# Mutating a nanobody against a VOC domain-containing protein

The target was a VOC domain-containing protein from Bacilli.

Target sequence: MNQSFIDQVHYIRIPVRKLDKASMWYTDVLGFQLLSITHDPFAIMKVNEGPLLIILVPTTEETYAHFSVNGESAFCVGFTSPKLQEFHQHLSEQGVKVEEIKEDNGHAYFYFYDPDGNQLQVHW

Starting nanobody, numbered sequentially along the chain: EVQLVESGGGLVQPGRSLTLSCAASGFPVIDWYMGWYRQAPGKQRELVAAILLELTYYADSVKGRFTISRDNAKNSIYLQMNSLRPEDTALYYCAAKENGKLRRYWGQGTQVTVSS

A model of the two together, with the target as the first chain:
Amino acid sequence: MNQSFIDQVHYIRIPVRKLDKASMWYTDVLGFQLLSITHDPFAIMKVNEGPLLIILVPTTEETYAHFSVNGESAFCVGFTSPKLQEFHQHLSEQGVKVEEIKEDNGHAYFYFYDPDGNQLQVHW
Amino acid sequence: EVQLVESGGGLVQPGRSLTLSCAASGFPVIDWYMGWYRQAPGKQRELVAAILLELTYYADSVKGRFTISRDNAKNSIYLQMNSLRPEDTALYYCAAKENGKLRRYWGQGTQVTVSS
Repeated sequence: MNQSFIDQVHYIRIPVRKLDKASMWYTDVLGFQLLSITHDPFAIMKVNEGPLLIILVPTTEETYAHFSVNGESAFCVGFTSPKLQEFHQHLSEQGVKVEEIKEDNGHAYFYFYDPDGNQLQVHW
Repeated sequence: EVQLVESGGGLVQPGRSLTLSCAASGFPVIDWYMGWYRQAPGKQRELVAAILLELTYYADSVKGRFTISRDNAKNSIYLQMNSLRPEDTALYYCAAKENGKLRRYWGQGTQVTVSS
């Protein structure tokens, strides 16, 4: 018997301005796997072999998949990348808005932004 | 081995229509990212249209005039180009990428020239 009421995080949702453009960016630039476009419409994507789904939701409102803490932007979505330096170079070559790599107690991370300005974090 | 062969290019007058074809082999087009890119002399190669599963995408410059389609039985994609303009003149390339991967494969291109 499972002793937890919640099994796992099933999906997260990211607001985007134009679903077709954003879906192509996530698949073409980040290499996410597009599973389907729903009737709503939403784009459902998978990240590598992980179980968590990324769902893109179209909206014309100025809203993001990140928040603020004391006036500073705070990411909501973080990824792991074993080839962090190569990924940073790849994003730079693709013209993605990307911040410098930072180090913290033997770990490295950086922020990058999708076409709609959603702040994303990646670390290793 | 992955191969992409474009055809259907040619010289056409402004306002006319043309259909490009891309025959794929070595993989099934049904589950792959398939796209049309173009490169005019002195310009960067740009994405024109793409199809992946139910998703279609069009560059703003061609939206409403161009239509991408897929025929799974013939393992091919097409680009229907209506209301052609001189600025559509370019070498058109078929491209393919496995869904969830980053490596892209290219055809050799087919020339489209729109001139009076």

All structures and binding effects described here were predicted by computation, not measured in experiments.

## Step 1: K to N at position 97

In the binder's CDR3, K97 hydrogen-bonded to the backbone of target T27 and lay against target D28. Mutating it to N left predicted binding about the same, and the starting design remained the running best. N97 made no consistent contact with the target, which suggested that the lysine's interactions contributed little at this stage.

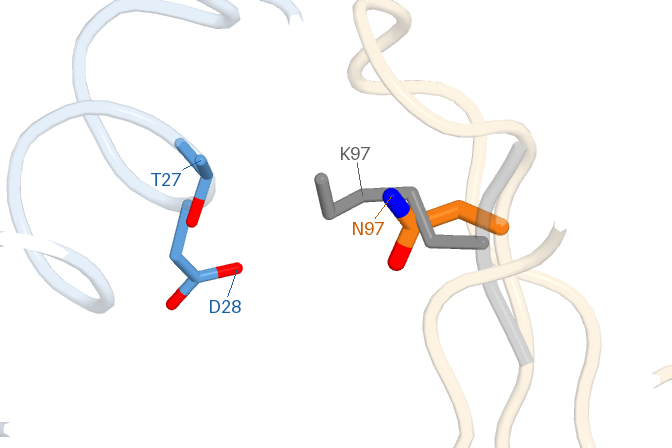
K to N at position 97 near target T27 and D28, with the old side chain in gray, the new one in orange and target residues in blue. In every panel, a dashed line is a polar contact in that particular model; a bond that most other predictions lack is treated as absent in the text.

## Step 2: E to M at position 54

The binder's E54, a CDR2 residue resting against target I37, was changed to M. This design ranked worse than the running best. M54 did not hold the contact with I37, so a more hydrophobic side chain apparently found no useful place there, even beside a hydrophobic neighbor.

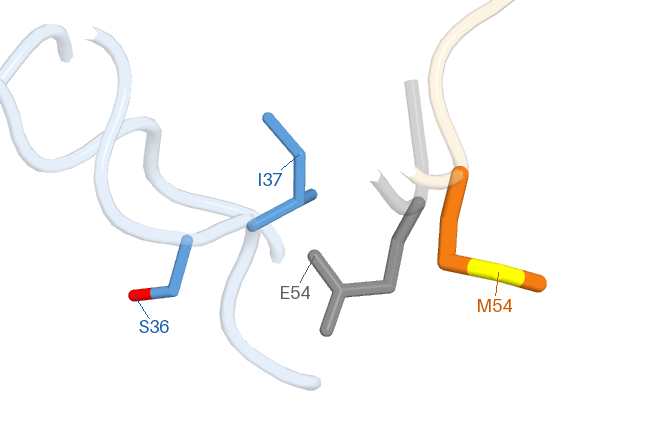
E to M at position 54, shown with target S36 and I37.

## Step 3: L to F at position 102

This mutation put an aromatic ring in place of the binder's L102, which touched target G31 from CDR3. It was predicted to diminish binding. F102 kept G31 and also reached target L30 and H90. The added contacts did not explain the loss, though the rigid ring may have fitted less comfortably than leucine.

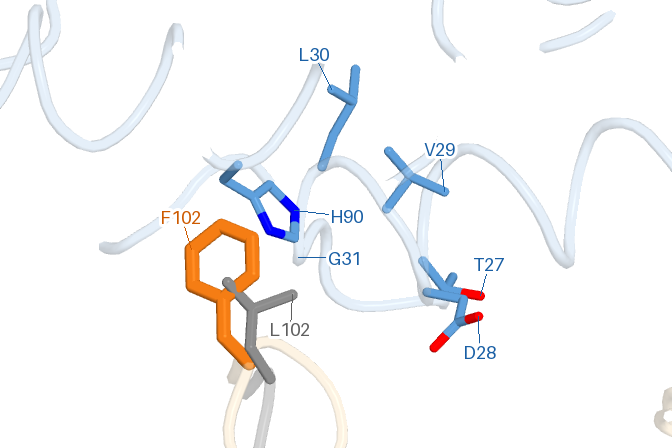
L to F at position 102, with target residues including L30, G31 and H90.

## Step 4: G to N at position 100

G100 in the binder's CDR3 only brushed target G31, F32 and Q33. With N in its place, the design ranked far worse, and the model could not position it reliably on the target. Glycine needs little room and allows unusual backbone angles, either of which may have mattered to this loop.

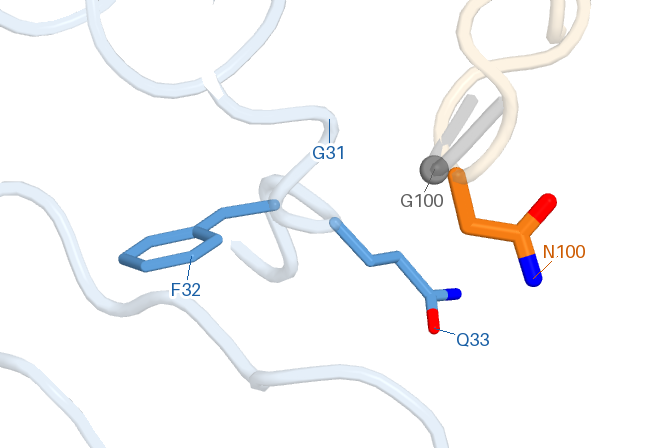
G to N at position 100, beside target G31, F32 and Q33.

## Step 5: Y to V at position 33

The binder's Y33, in CDR1, leaned on M24 in a target helix. Replacing it with V was predicted to boost binding, and this design became the running best.

V33 only grazed target M24 and D28. Elsewhere, binder K97 gained a salt bridge with target D28, while binder L52 lost contact with target T27. Removing the bulky ring may have let the charged pair settle together.

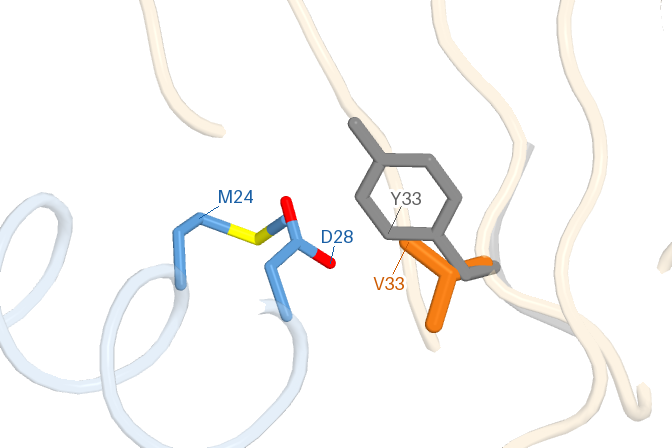
Y to V at position 33, facing target M24 and D28.

## Step 6: L to S at position 55

From CDR2, the binder's L55 spanned D20, S23 and M24 on the target helix and L34 and I37 on a target strand. Mutation to S made a far poorer predicted binder than the running best. No dependable bound arrangement emerged, probably because a small, polar serine could not fill the space between helix and strand as leucine had.

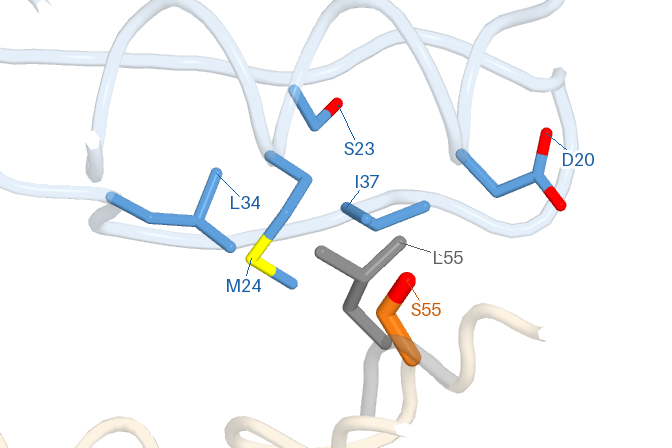
L to S at position 55, among target D20, S23, M24, L34 and I37.

## Step 7: L to F at position 53

The binder's L53, which made a hydrophobic contact from CDR2 to target L34, was exchanged for F. The variant was predicted to bind worse. F53 still touched L34 but gained no new partner, so the ring seemed to add bulk without improving the fit.

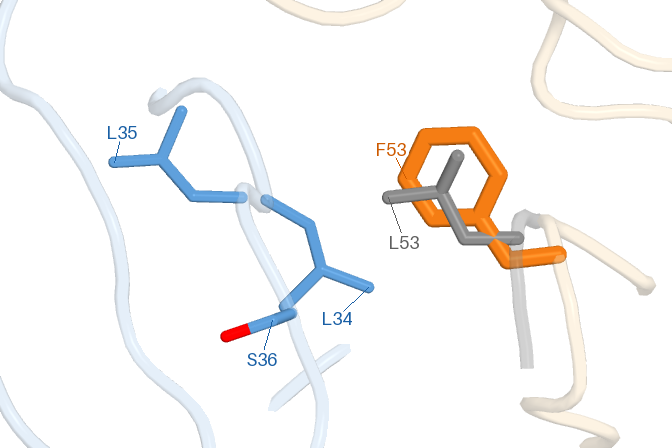
L to F at position 53, alongside target L34, L35 and S36.

## Step 8: L to A at position 55

Here the binder's L55, in contact with target D20, S23, M24, L34 and I37, was shortened to A. The result ranked far worse than the running best.

A55 retained only D20 and I37, and binder Y57 lost target D20 and M24. Binder L52 picked up target M24 and T27, and the backbone of binder T56 hydrogen-bonded to target D20, but these adjustments apparently could not replace leucine's nonpolar bulk.

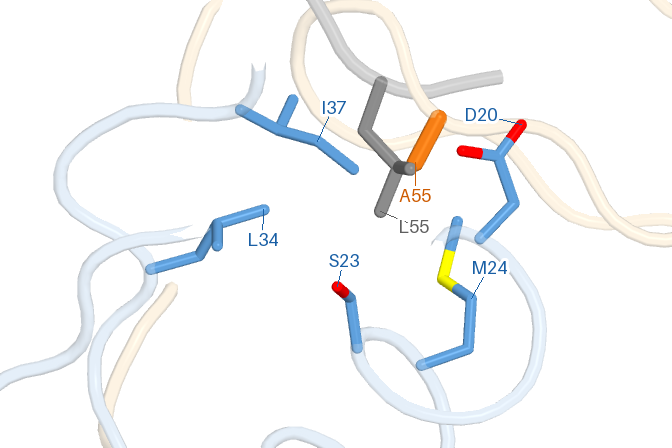
L to A at position 55, with target D20, S23, M24, L34 and I37.

## Step 9: I to K at position 30

I30, in the binder's CDR1, had no lasting contact with the target. Changing it to K gave a better predicted binder, and the new running best carried both K30 and V33. K30 also stayed clear of the target, so contacts did not explain the gain. A charged residue may simply have suited this position better than a hydrophobic one.

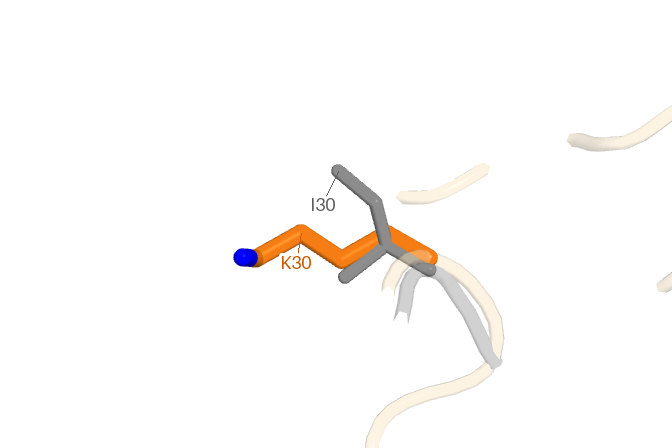
I to K at position 30, with no target residue near enough to be drawn.

## Step 10: Y to F at position 57

The binder's Y57, in CDR2, lay across target D20, K21 and M24. Mutation to F, which removed its hydroxyl, made no appreciable difference to predicted binding, and the running best kept Y. F57 held K21 and M24 but not D20, suggesting that the hydroxyl and the D20 contact were dispensable.

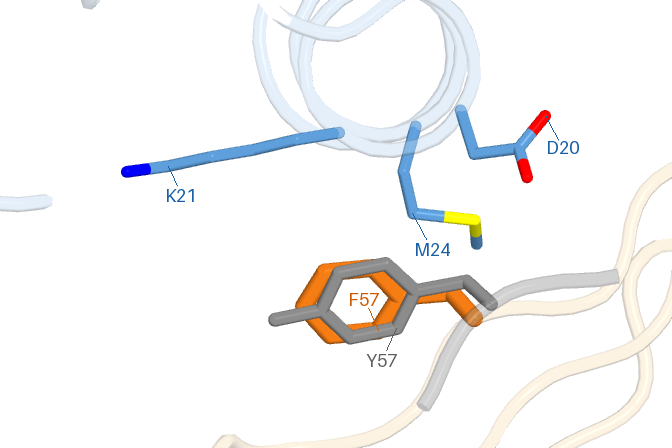
Y to F at position 57, next to target D20, K21 and M24.

## Step 11: V to L at position 33

The binder's V33, which skimmed target M24 and D28, was lengthened to L. This design was predicted to bind better and became the running best, with K30 retained.

L33 sat against both M24 and D28. Binder framework residue L47 also reached target M24, binder L52 regained target T27, and the hydrogen bond from binder K97 moved from the target backbone at T27 to that at D28. Binder L55 lost target M24 and I37. Leucine probably supplied the reach that valine lacked without the bulk of tyrosine.

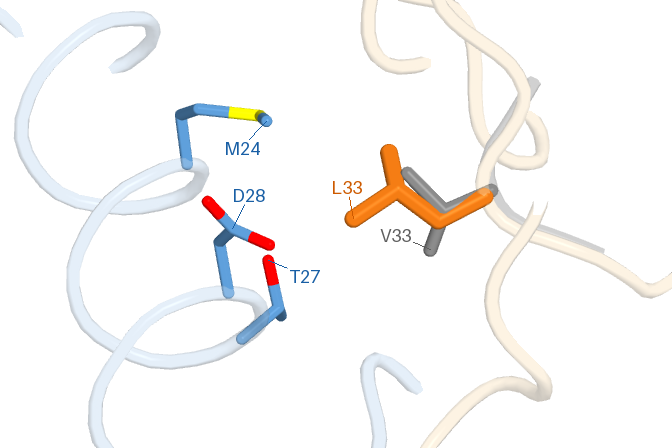
V to L at position 33, near target M24, T27 and D28.

## Step 12: Y to D at position 57

In the running best, binder Y57 touched target K21 and M24. With D there, the nanobody was less likely to bind, by the model.

D57 kept both neighbors and formed a salt bridge with target K21, which also hydrogen-bonded to the backbone of binder Y58. However, binder L47 lost target M24. The new polar interactions seemed to be worth less than an aromatic ring over this part of the helix.

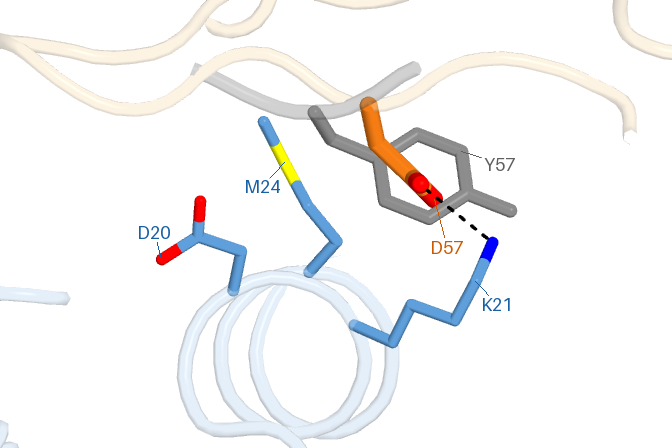
Y to D at position 57, shown with target D20, K21 and M24.

## Step 13: Y to T at position 57

The same binder tyrosine, lying against target K21 and M24, was next replaced by the small, branched T. This mutation was predicted to diminish binding greatly. T57 reached only M24, while binder L47 lost target M24 and binder L55 lost target S23. Together, the F, D and T variants pointed to the ring as the useful part of Y57.

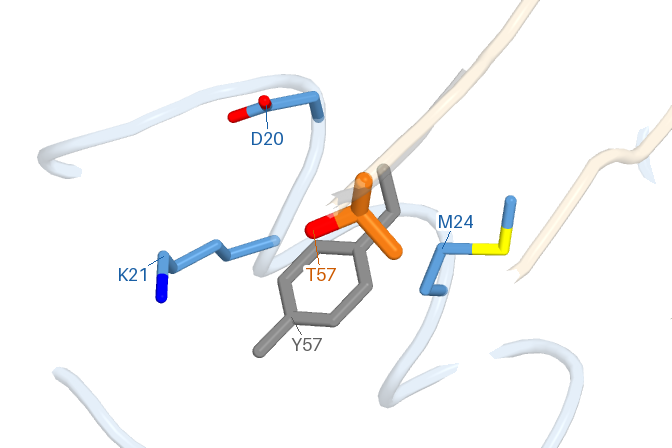
Y to T at position 57, beside target D20, K21 and M24.

## Step 14: A to S at position 50

The methyl group of A50, in the binder's CDR2, met target M24. Mutation to S added a hydroxyl, and the design was predicted to bind far worse.

S50 hardly reached M24. Binder L47 lost target M24 and binder L55 lost target S23, although binder L102 gained target L30. A polar group was probably costly to bury in the hydrophobic cluster around the methionine.

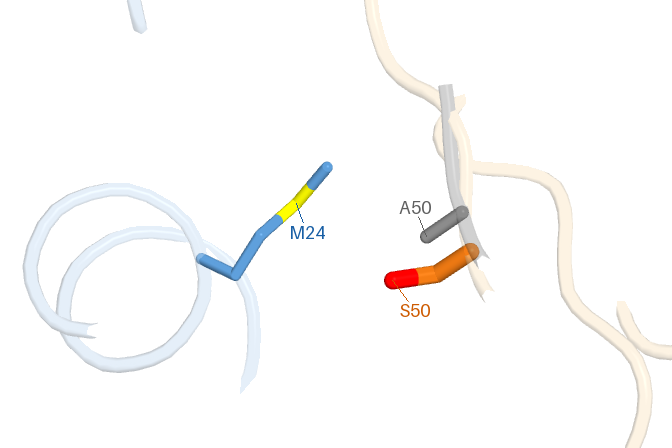
A to S at position 50, facing target M24.

## Step 15: L to W at position 55

The binder's L55, now touching target D20, S23 and L34, was enlarged to W. The variant ranked worse than the running best.

W55 kept those partners, added target M24 and I37, and hydrogen-bonded to D20. Binder K97 and L102 also gained contacts. Yet binder L33, A50 and L52 lost target D28, M24 and T27, respectively, suggesting that the large ring made room for itself at its neighbors' expense.

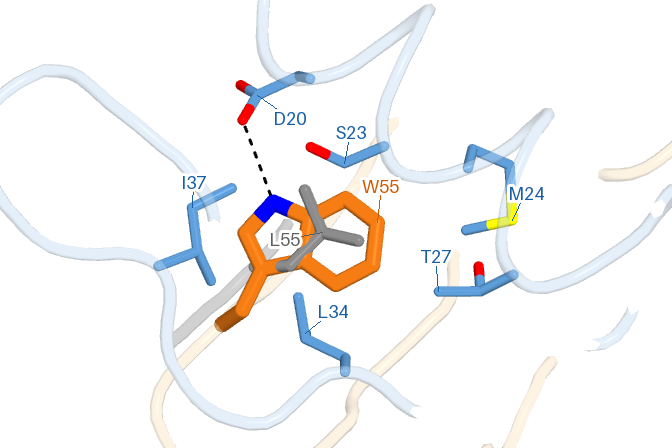
L to W at position 55, among target D20, S23, M24, T27, L34 and I37.

## Step 16: L to A at position 55

Alanine again replaced binder L55, this time with K30 and L33 present and the leucine contacting target D20, S23 and L34. The design was a poorer predicted binder, though the drop was milder than in step 8.

A55 touched only target D20 and I37. Binder L52 gained target M24 and the binder's T56 backbone bonded to D20, but binder L47 and E54 lost M24 and I37, respectively. Alanine appeared too small in either background.

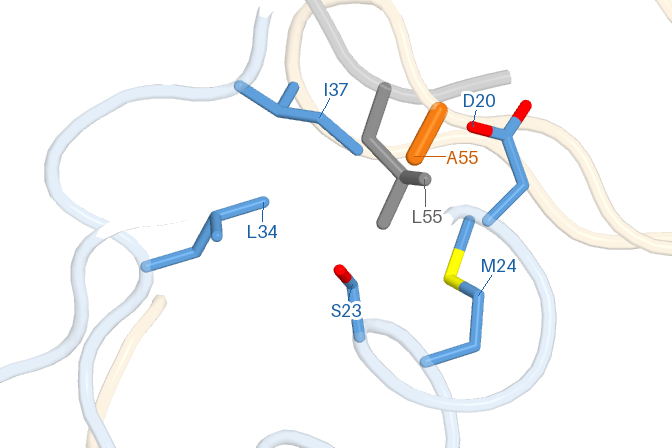
L to A at position 55, near target D20, S23, M24, L34 and I37.

## Step 17: L to Q at position 55

Glutamine, similar in size to leucine but polar, took the place of binder L55 against target D20, S23 and L34. By the model, this nanobody was far less likely to bind.

Q55 touched target D20 and I37 and hydrogen-bonded to S23, but lost L34, while binder L102 gained target L30. A hydrogen bond apparently could not substitute for leucine's hydrophobic fit.

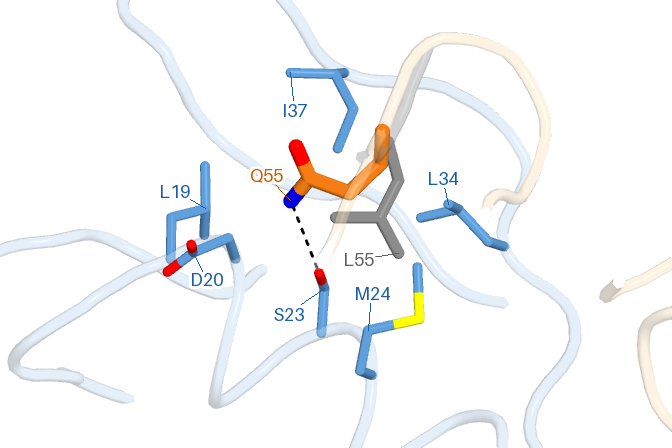
L to Q at position 55, with target residues including D20, S23, L34 and I37.

## Step 18: R to L at position 104

R104, in the binder's CDR3, formed a salt bridge with target D28. Its mutation to L was predicted to diminish binding. L104 found no stable partner on the target, making the lost charge pair the likely cause.

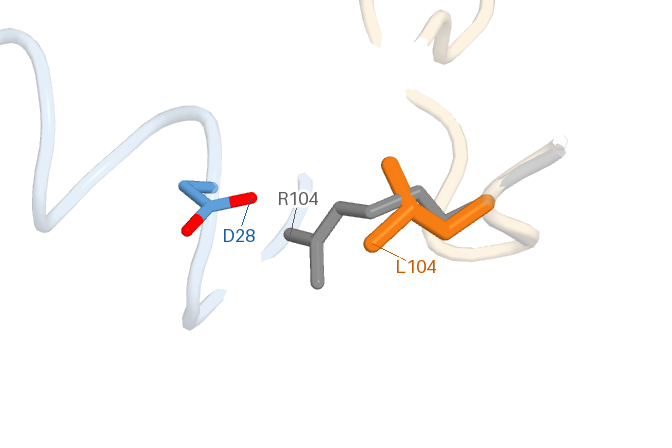
R to L at position 104, shown with target D28.

## Step 19: L to W at position 102

The binder's L102, resting on target G31, was changed to W. This design ranked worse than the running best.

W102 left G31 for target L30, F87 and H90, and binder K97 regained its hydrogen bond to the target's T27 backbone. As with F, wider reach brought no benefit, perhaps because this surface accommodated leucine more easily than an aromatic ring.

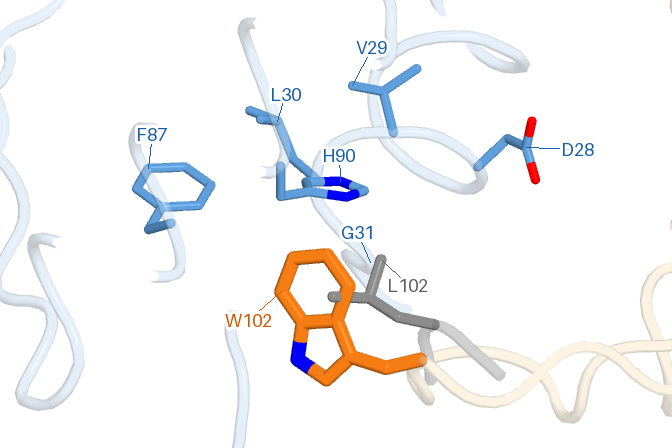
L to W at position 102, with target residues including L30, G31, F87 and H90.

## The final design

The best design overall came from step 11. It carried I to K at position 30 and Y to L at position 33, the latter by way of V. It ranked far better than the start, and its interface was predicted with confidence.

Final sequence: EVQLVESGGGLVQPGRSLTLSCAASGFPVKDWLMGWYRQAPGKQRELVAAILLELTYYADSVKGRFTISRDNAKNSIYLQMNSLRPEDTALYYCAAKENGKLRRYWGQGTQVTVSS

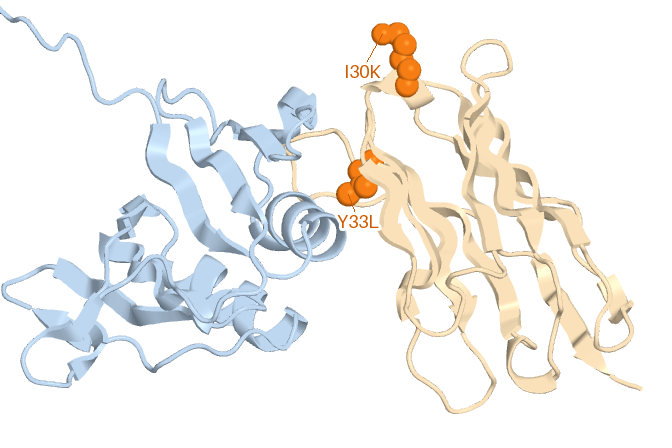
The whole final complex, with the target in pale blue, the binder in pale orange and the side chains that differ from the start as orange spheres.

## What this target wants from a binder

The predictions favored a close-fitting hydrophobic cluster around target M24, formed by binder L33, L47, A50 and Y57. Leucine did best among the residues tried at position 33, and alanine did far better than serine at 50. Position 57 favored an aromatic ring, with Y and F about equal. Beside this cluster, binder position 55 favored a medium-sized hydrophobic side chain linking target D20 and S23 with L34, and leucine outranked every replacement tried.

At target D28, the predictions favored positive charge. Binder K97 and R104 both formed salt bridges there in the final design, with clearer evidence for R104, since K97 was mutated only before its bridge appeared. Along the target's loop and strand from G31 to I37, the model preferred binder L53, E54, G100 and L102 to the alternatives tried. Binder L52 and N99 also contacted that strand but were never varied. Away from the interface, K was favored over I at binder position 30.

The changes to avoid in the binder, according to the predictions, were polar residues at 50 or 55, a small side chain at 55, loss of the ring at 57, and aromatic bulk at 53, 55 or 102. Asparagine at 100 was also strongly disfavored. Extra contacts alone were a poor guide, as several mutations added them and still ranked worse.